User: What chemical problem does this site on holo-[acyl-carrier-protein] synthase from Cyberlindnera fabianii pose for a nanobody?

Model: Its helices, strands and loops mix hydrophobic side chains with acidic and basic ones, so a binder must cover greasy patches without stranding nearby charges. The structures here are computed, as is every verdict on whether a change helps, harms or preserves binding; nothing is measured.

User: These are the sequences, with the nanobody numbered sequentially rather than by an antibody scheme.

Target: MTVLGIGCDVLKISRIASLVTKHGLGSPFLTRFGHRVLHKSELPTYQQLQDSKDLDGVVRHLSGSWALKEAVYKTLDDSVQEKFRFNEWARGSTSRGRPTILSEIYQQHHPNEEFLASISHDGGILMATVVRQLKKT

Starting binder: QVQLQESGGGLVQSGGSLRLSCAASRNSRHIKPNGWYRQAPGNQRELVASIITEEVIVYVDSVKGRFTISRDIAENTVYLQMNSLNPEDTAVYYCKGYNDRWGSVDSYWGKGTQVTVSS

The two are predicted to dock like this:
Amino acid sequence: MTVLGIGCDVLKISRIASLVTKHGLGSPFLTRFGHRVLHKSELPTYQQLQDSKDLDGVVRHLSGSWALKEAVYKTLDDSVQEKFRFNEWARGSTSRGRPTILSEIYQQHHPNEEFLASISHDGGILMATVVRQLKKT
Amino acid sequence: QVQLQESGGGLVQSGGSLRLSCAASRNSRHIKPNGWYRQAPGNQRELVASIITEEVIVYVDSVKGRFTISRDIAENTVYLQMNSLNPEDTAVYYCKGYNDRWGSVDSYWGKGTQVTVSS
């Protein structure tokens, strides 16, 4: 098992909550913001949360994806970091709810690597941790 | 089966008070109730109050000063104290929770409890 990089990010959820409440659900701003931060696979959930008026769901969806992608960024080599785009990385989950993170483009060029991810929060602080490592043989 | 259970609804006269409670079932401890929504007949469901974080609590304008949301972390229960009720508050009130396991974004909704305010 070879670890190639470790990254973490700490995010104050109130920062995202303030952004969402300032502009309001369904606003053009939140649409553009979502398209910058979220992978196309994450957008249906984002839209559903907004349509159902699930304010804290929107805040948590954005906060988790943002922090996780910041953590991923910190695991990457400098040359990959220079071309990093949040919306090229897809946050998902396993059947048991564990977060996953992957870029189709990155995987195409680095097929022997994998990412492990974890997210936790308490007291309005969210932390994401990501390990970039070689796949087991 | 039932992950969030509301209680405390009923019929009350205008000016009266009600206290709603919503608890996650013992089998769903990863679900954290944190908000209240309401839906009157013919309308969309809309936010009443939400504890987004301990620092960020949101109320719809029409209930500010009259309703108070609170949470008991140990009992995994969220409350809505509703004072100075008026007929416009008549609705089905839904508890909403989120899944805190692994940073999930799943939202969970209770079945709702009827609040009816008579003039």

What happens on changing the binder's isoleucine 52 to alanine, in CDR2?

Model: The predicted effect is strongly negative. Ile52 rests against the target's Leu55, Asp56 and Val59, while the alanine design cannot be placed reliably. A lone methyl group probably leaves too much of that patch uncovered.

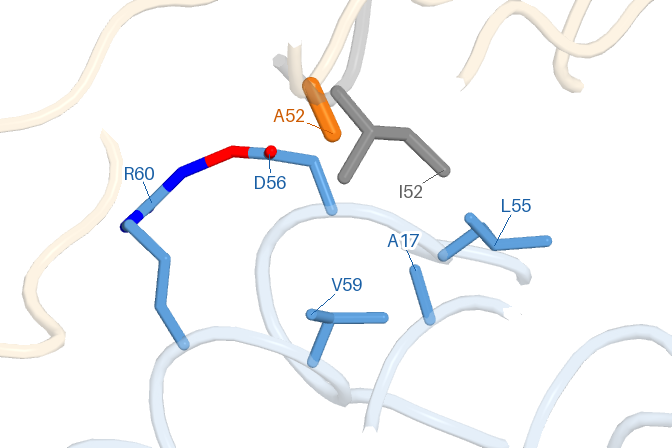
Isoleucine 52 to alanine near target Leu55, Asp56 and Val59, with the old side chain gray, the new orange and target residues blue. In every panel, a dashed line is a polar contact in that particular model; the text goes by what most predictions agree on, which may be fewer bonds.

User: And its neighbor, threonine 53 to isoleucine?

Model: It ranks about the same and is not kept. Thr53 touches target Ile13 and Gly124. Isoleucine keeps Ile13, reaches Arg60 and His121, and hydrogen-bonds to Gly124 through the backbone. However, binder Glu54 nears the like-charged target Asp122, perhaps offsetting those additions.

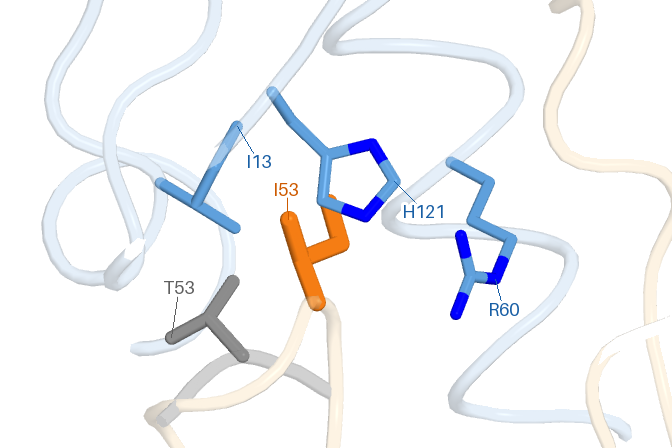
Threonine 53 to isoleucine near target Ile13, Arg60 and His121, with the old binder overlaid on the new pose.

User: What about tryptophan 102 to tyrosine, in CDR3?

Model: That brings a predicted gain and becomes the best design so far. Tryptophan only grazes target Arg91 and Ile119. Tyrosine lies along Gly97, Arg98 and Pro99 and hydrogen-bonds to Arg98, suggesting that a smaller ring with a polar tip suits this strand.

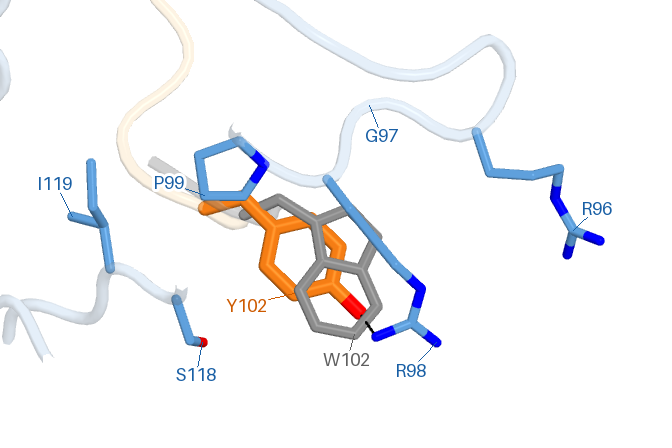
Tryptophan 102 to tyrosine beside target Gly97, Arg98 and Pro99.

User: With Tyr102 in place, how does valine 56 to phenylalanine fare in CDR2?

Model: It outperforms in silico and is carried forward. Valine meets Ser14 and Ala17 on a target helix, and phenylalanine extends to Ser18 and Thr21. These small residues plausibly leave room for a flat ring. Binder Ile52 also trades target Asp56 and Val59 for Ala17.

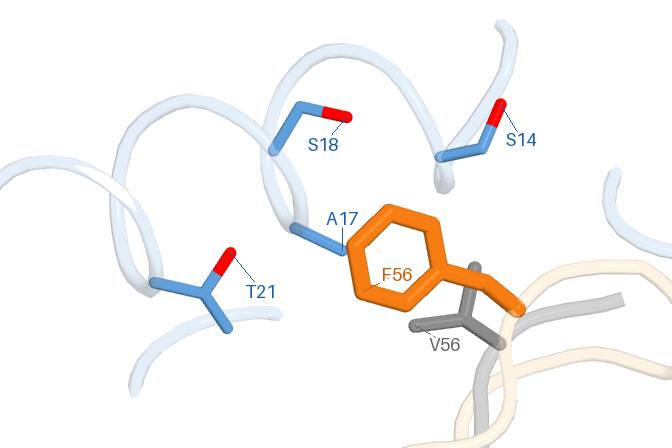
Valine 56 to phenylalanine beside target Ser14, Ala17, Ser18 and Thr21.

User: What does isoleucine 52 to threonine do to that design?

Model: It ranks far worse. Ile52 now contacts target Ala17 and Leu55, but threonine yields no trustworthy binding pose. It keeps isoleucine's branching, so shape at the branch alone appears insufficient.

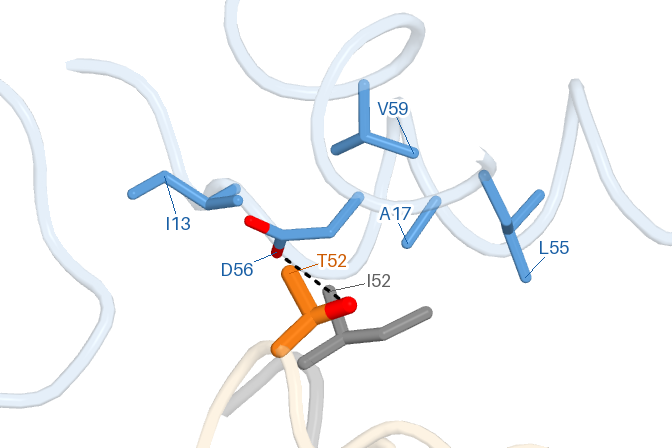
Isoleucine 52 to threonine near target Ala17 and Leu55.

User: And isoleucine 52 to serine?

Model: The predicted loss is again large, and the placement uncertain. Alanine, threonine and serine all shorten the side chain, suggesting that target Leu55 and its surroundings need isoleucine's hydrocarbon bulk.

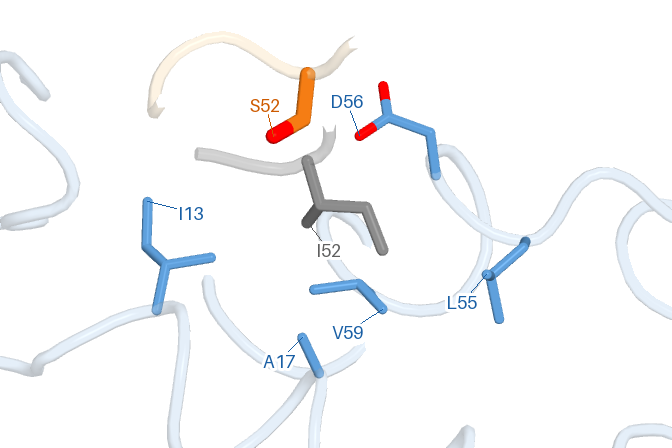
Isoleucine 52 to serine near target Ile13, Ala17 and Leu55.

User: What about glycine 103 to phenylalanine, in CDR3?

Model: The predicted effect is positive, so Phe103 joins Tyr102 and Phe56 in the best design so far. Glycine offers just a backbone hydrogen bond to target Arg91. The ring nestles among Ile13, Arg60, Ser63, Ile119, His121 and Leu126, apparently filling a partly hydrophobic pocket. Polar contacts rearrange too: binder Ser50 and Tyr98 gain hydrogen bonds to target Asp56 and Asp54 respectively, while binder Lys96 loses its salt bridge to Asp56.

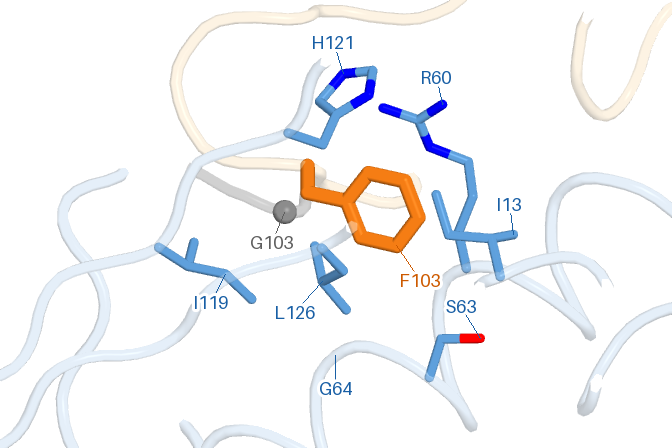
Glycine 103 to phenylalanine among target Ile13, Arg60, Ser63, Ile119, His121 and Leu126.

User: How does phenylalanine 103 to leucine compare?

Model: It underperforms in silico. Leucine retains target Arg60, His121 and Leu126 but misses Ile13, Ser63 and Ile119, and the new Ser50 and Tyr98 bonds from the binder disappear. Though hydrophobic, it seems too small to fill the pocket.

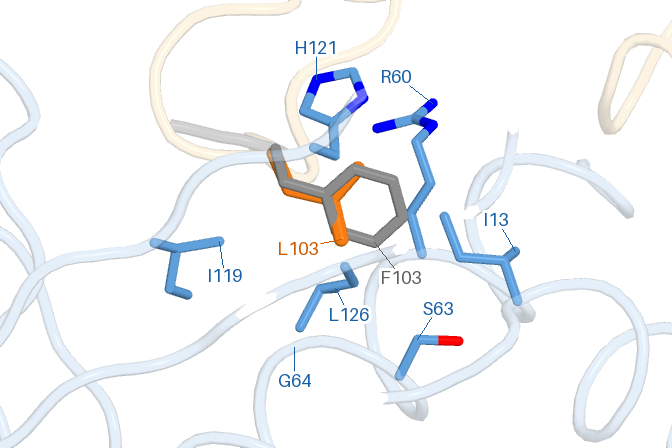
Phenylalanine 103 to leucine among target Ile13, Arg60, Ile119, His121 and Leu126.

User: And lysine 96 to tyrosine, also in CDR3?

Model: This design ranks worse. Lysine forms a salt bridge with target Asp54, whereas tyrosine touches and hydrogen-bonds to Asp56. A neutral hydroxyl is probably a poor substitute for positive charge beside these acids.

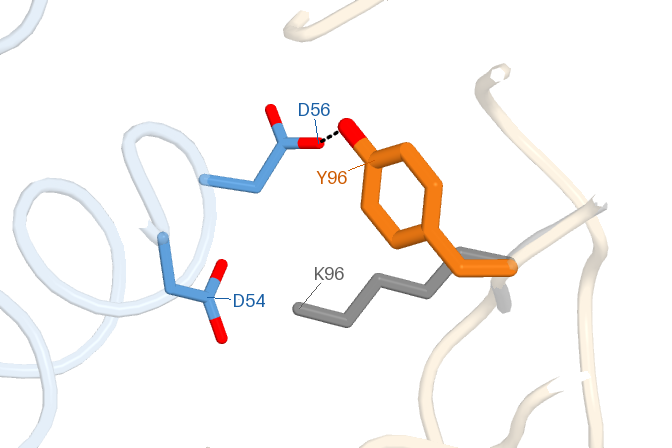
Lysine 96 to tyrosine beside target Asp54 and Asp56.

User: What comes of phenylalanine 103 to tyrosine?

Model: The predicted effect is neutral, and Phe103 stays. Both rings touch the same target residues. The added hydroxyl finds no hydrogen-bond partner, so the ring itself appears to be what matters.

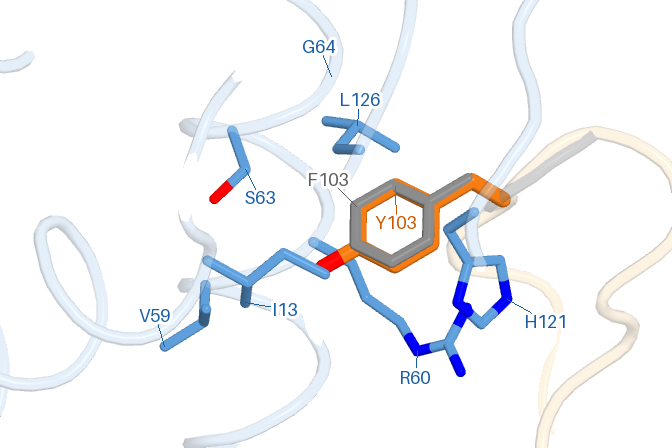
Phenylalanine 103 to tyrosine among target Ile13, Arg60, Ser63, His121 and Leu126.

User: Back in CDR2, what about phenylalanine 56 to leucine?

Model: The result is a predicted loss. Leucine keeps target Ala17 but gives up Ser14, Ser18 and Thr21. Like valine, it covers less of the helix, which likely accounts for the drop.

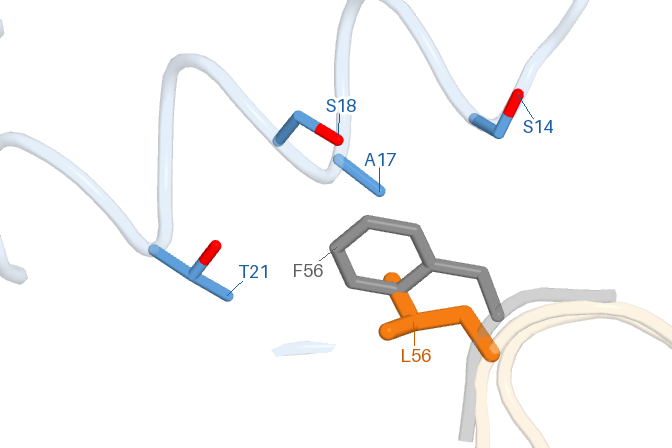
Phenylalanine 56 to leucine beside target Ser14, Ala17, Ser18 and Thr21.

User: And phenylalanine 56 to tryptophan?

Model: Tryptophan also underperforms in silico. It reaches target Ala17, Ser18 and Thr21 but loses Ser14, and binder Ile52 parts from Ala17, as it does with leucine. Fit seems to count for more than size, so Phe56 remains.

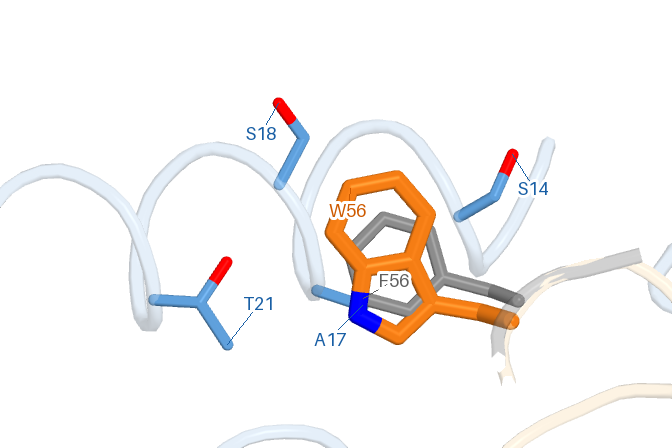
Phenylalanine 56 to tryptophan beside target Ser14, Ala17, Ser18 and Thr21.

User: How does phenylalanine 103 to threonine do?

Model: It ranks much worse. Threonine abandons the pocket that the ring occupies and merely brushes target Arg91, while the binder's Ser50 and Tyr98 lose their bonds to the aspartates. A short, polar side chain presumably cannot anchor the loop here.

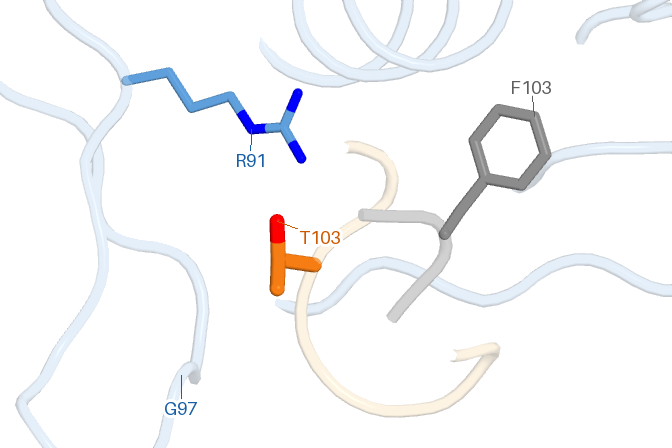
Phenylalanine 103 to threonine near target Arg91 and Gly97, with the old binder overlaid on the new pose.

User: Further along CDR3, what about valine 105 to tryptophan?

Model: The ranking is essentially unchanged, and valine stays. Valine touches target Leu49, Arg60 and His61. Tryptophan adds Thr45, Gly57 and Arg91 but drops Arg60, and binder Phe103 loses target Ile119. The gains and losses may cancel.

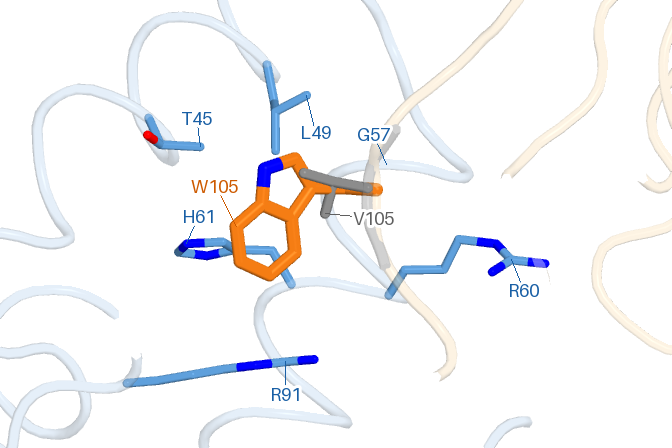
Valine 105 to tryptophan among target Thr45, Leu49, Gly57, Arg60, His61 and Arg91.

User: And serine 107 to histidine?

Model: There is no appreciable predicted effect, so it is not adopted. Either side chain only skims target Asp54, suggesting that this CDR3 position now lies at the interface's edge.

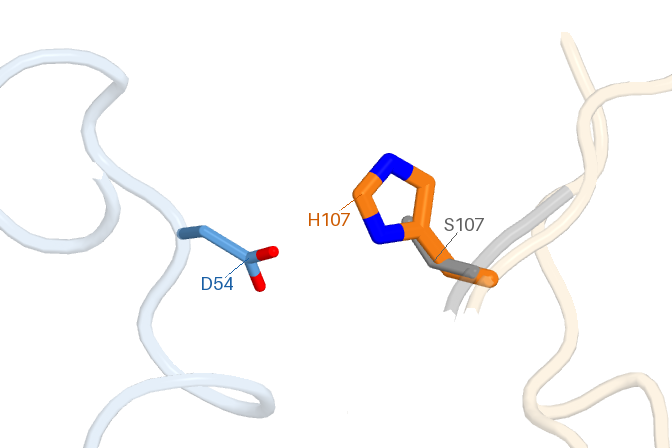
Serine 107 to histidine near target Asp54.

User: What does threonine 53 to isoleucine do now, alongside Phe56, Tyr102 and Phe103?

Model: This time it brings a large predicted loss. Isoleucine again touches target Ile13, Arg60 and His121, but loses threonine's contact with Gly124 and lacks the earlier backbone bond. Binder Phe103 now also uses Ile13, Arg60 and His121, so crowding is possible. Binder Glu54 approaches target Asp122 in both designs, so that repulsion alone cannot explain the difference.

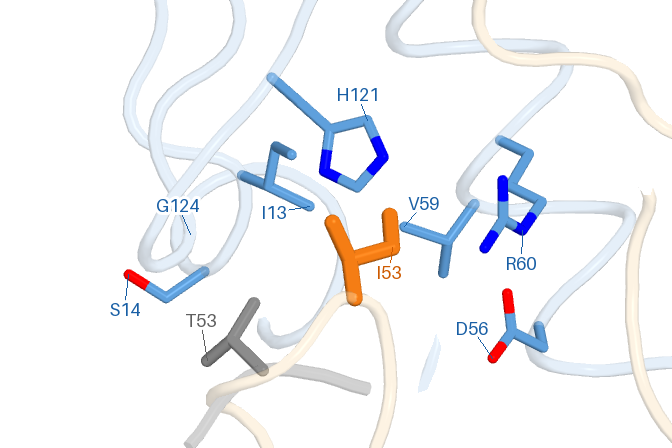
Threonine 53 to isoleucine near target Ile13, Arg60, His121 and Gly124.

User: What about asparagine 34 to threonine, in CDR1?

Model: It ranks level with the best design so far and is not kept. Both side chains hydrogen-bond to target Asp56, so either small polar donor seems adequate.

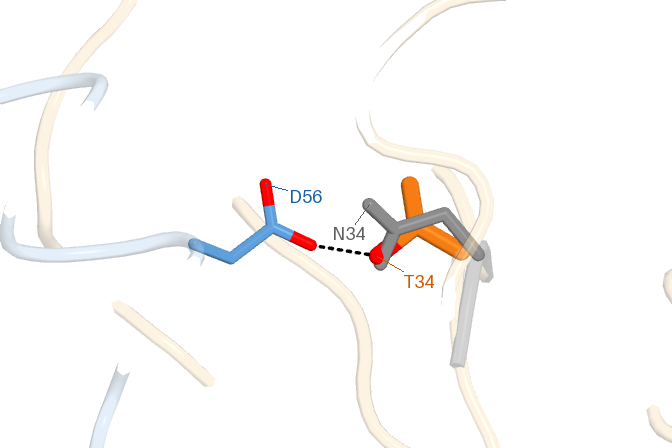
Asparagine 34 to threonine beside target Asp56.

User: Which design is best overall?

Model: The one combining valine 56 to phenylalanine, tryptophan 102 to tyrosine and glycine 103 to phenylalanine. It ranks far better than the start, with a confidently predicted interface.

Final binder: QVQLQESGGGLVQSGGSLRLSCAASRNSRHIKPNGWYRQAPGNQRELVASIITEEFIVYVDSVKGRFTISRDIAENTVYLQMNSLNPEDTAVYYCKGYNDRYFSVDSYWGKGTQVTVSS

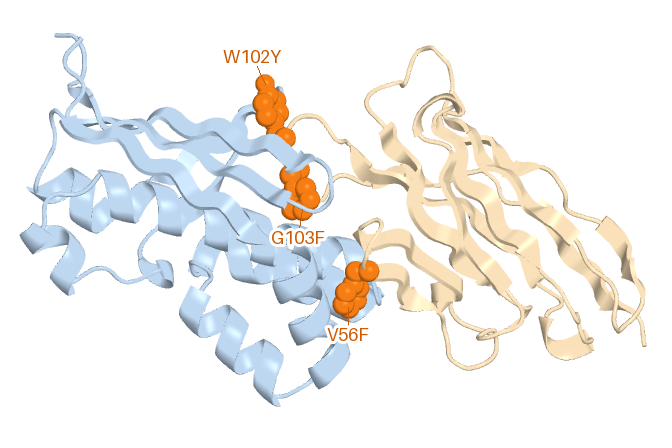
The whole final complex, with the target pale blue, the binder pale orange and side chains differing from the start as orange spheres.

User: So what does this target want from a binder?

Model: The predictions favor well-fitted aromatic rings: phenylalanine or tyrosine at binder position 103 in the pocket by target Ile13, Ile119 and Leu126, phenylalanine at 56 along the helix from Ser14 to Thr21, and tyrosine at 102 against Gly97 to Pro99. They also favor the binder's Ile52 over target Leu55, its Lys96 opposite target Asp54, and a hydrogen-bond donor at 34 for target Asp56. In the final model, binder Tyr98 and Asp100 add a hydrogen bond to target Asp54 and a salt bridge to Arg60 respectively, though neither position is varied.

Binder positions 105 and 107 tolerate the larger residues tried, without predicted benefit. The predictions argue against shrinking 52 or 103, using leucine or tryptophan at 56, swapping the charge at 96 for tyrosine, and placing isoleucine at 53 once the three rings are present.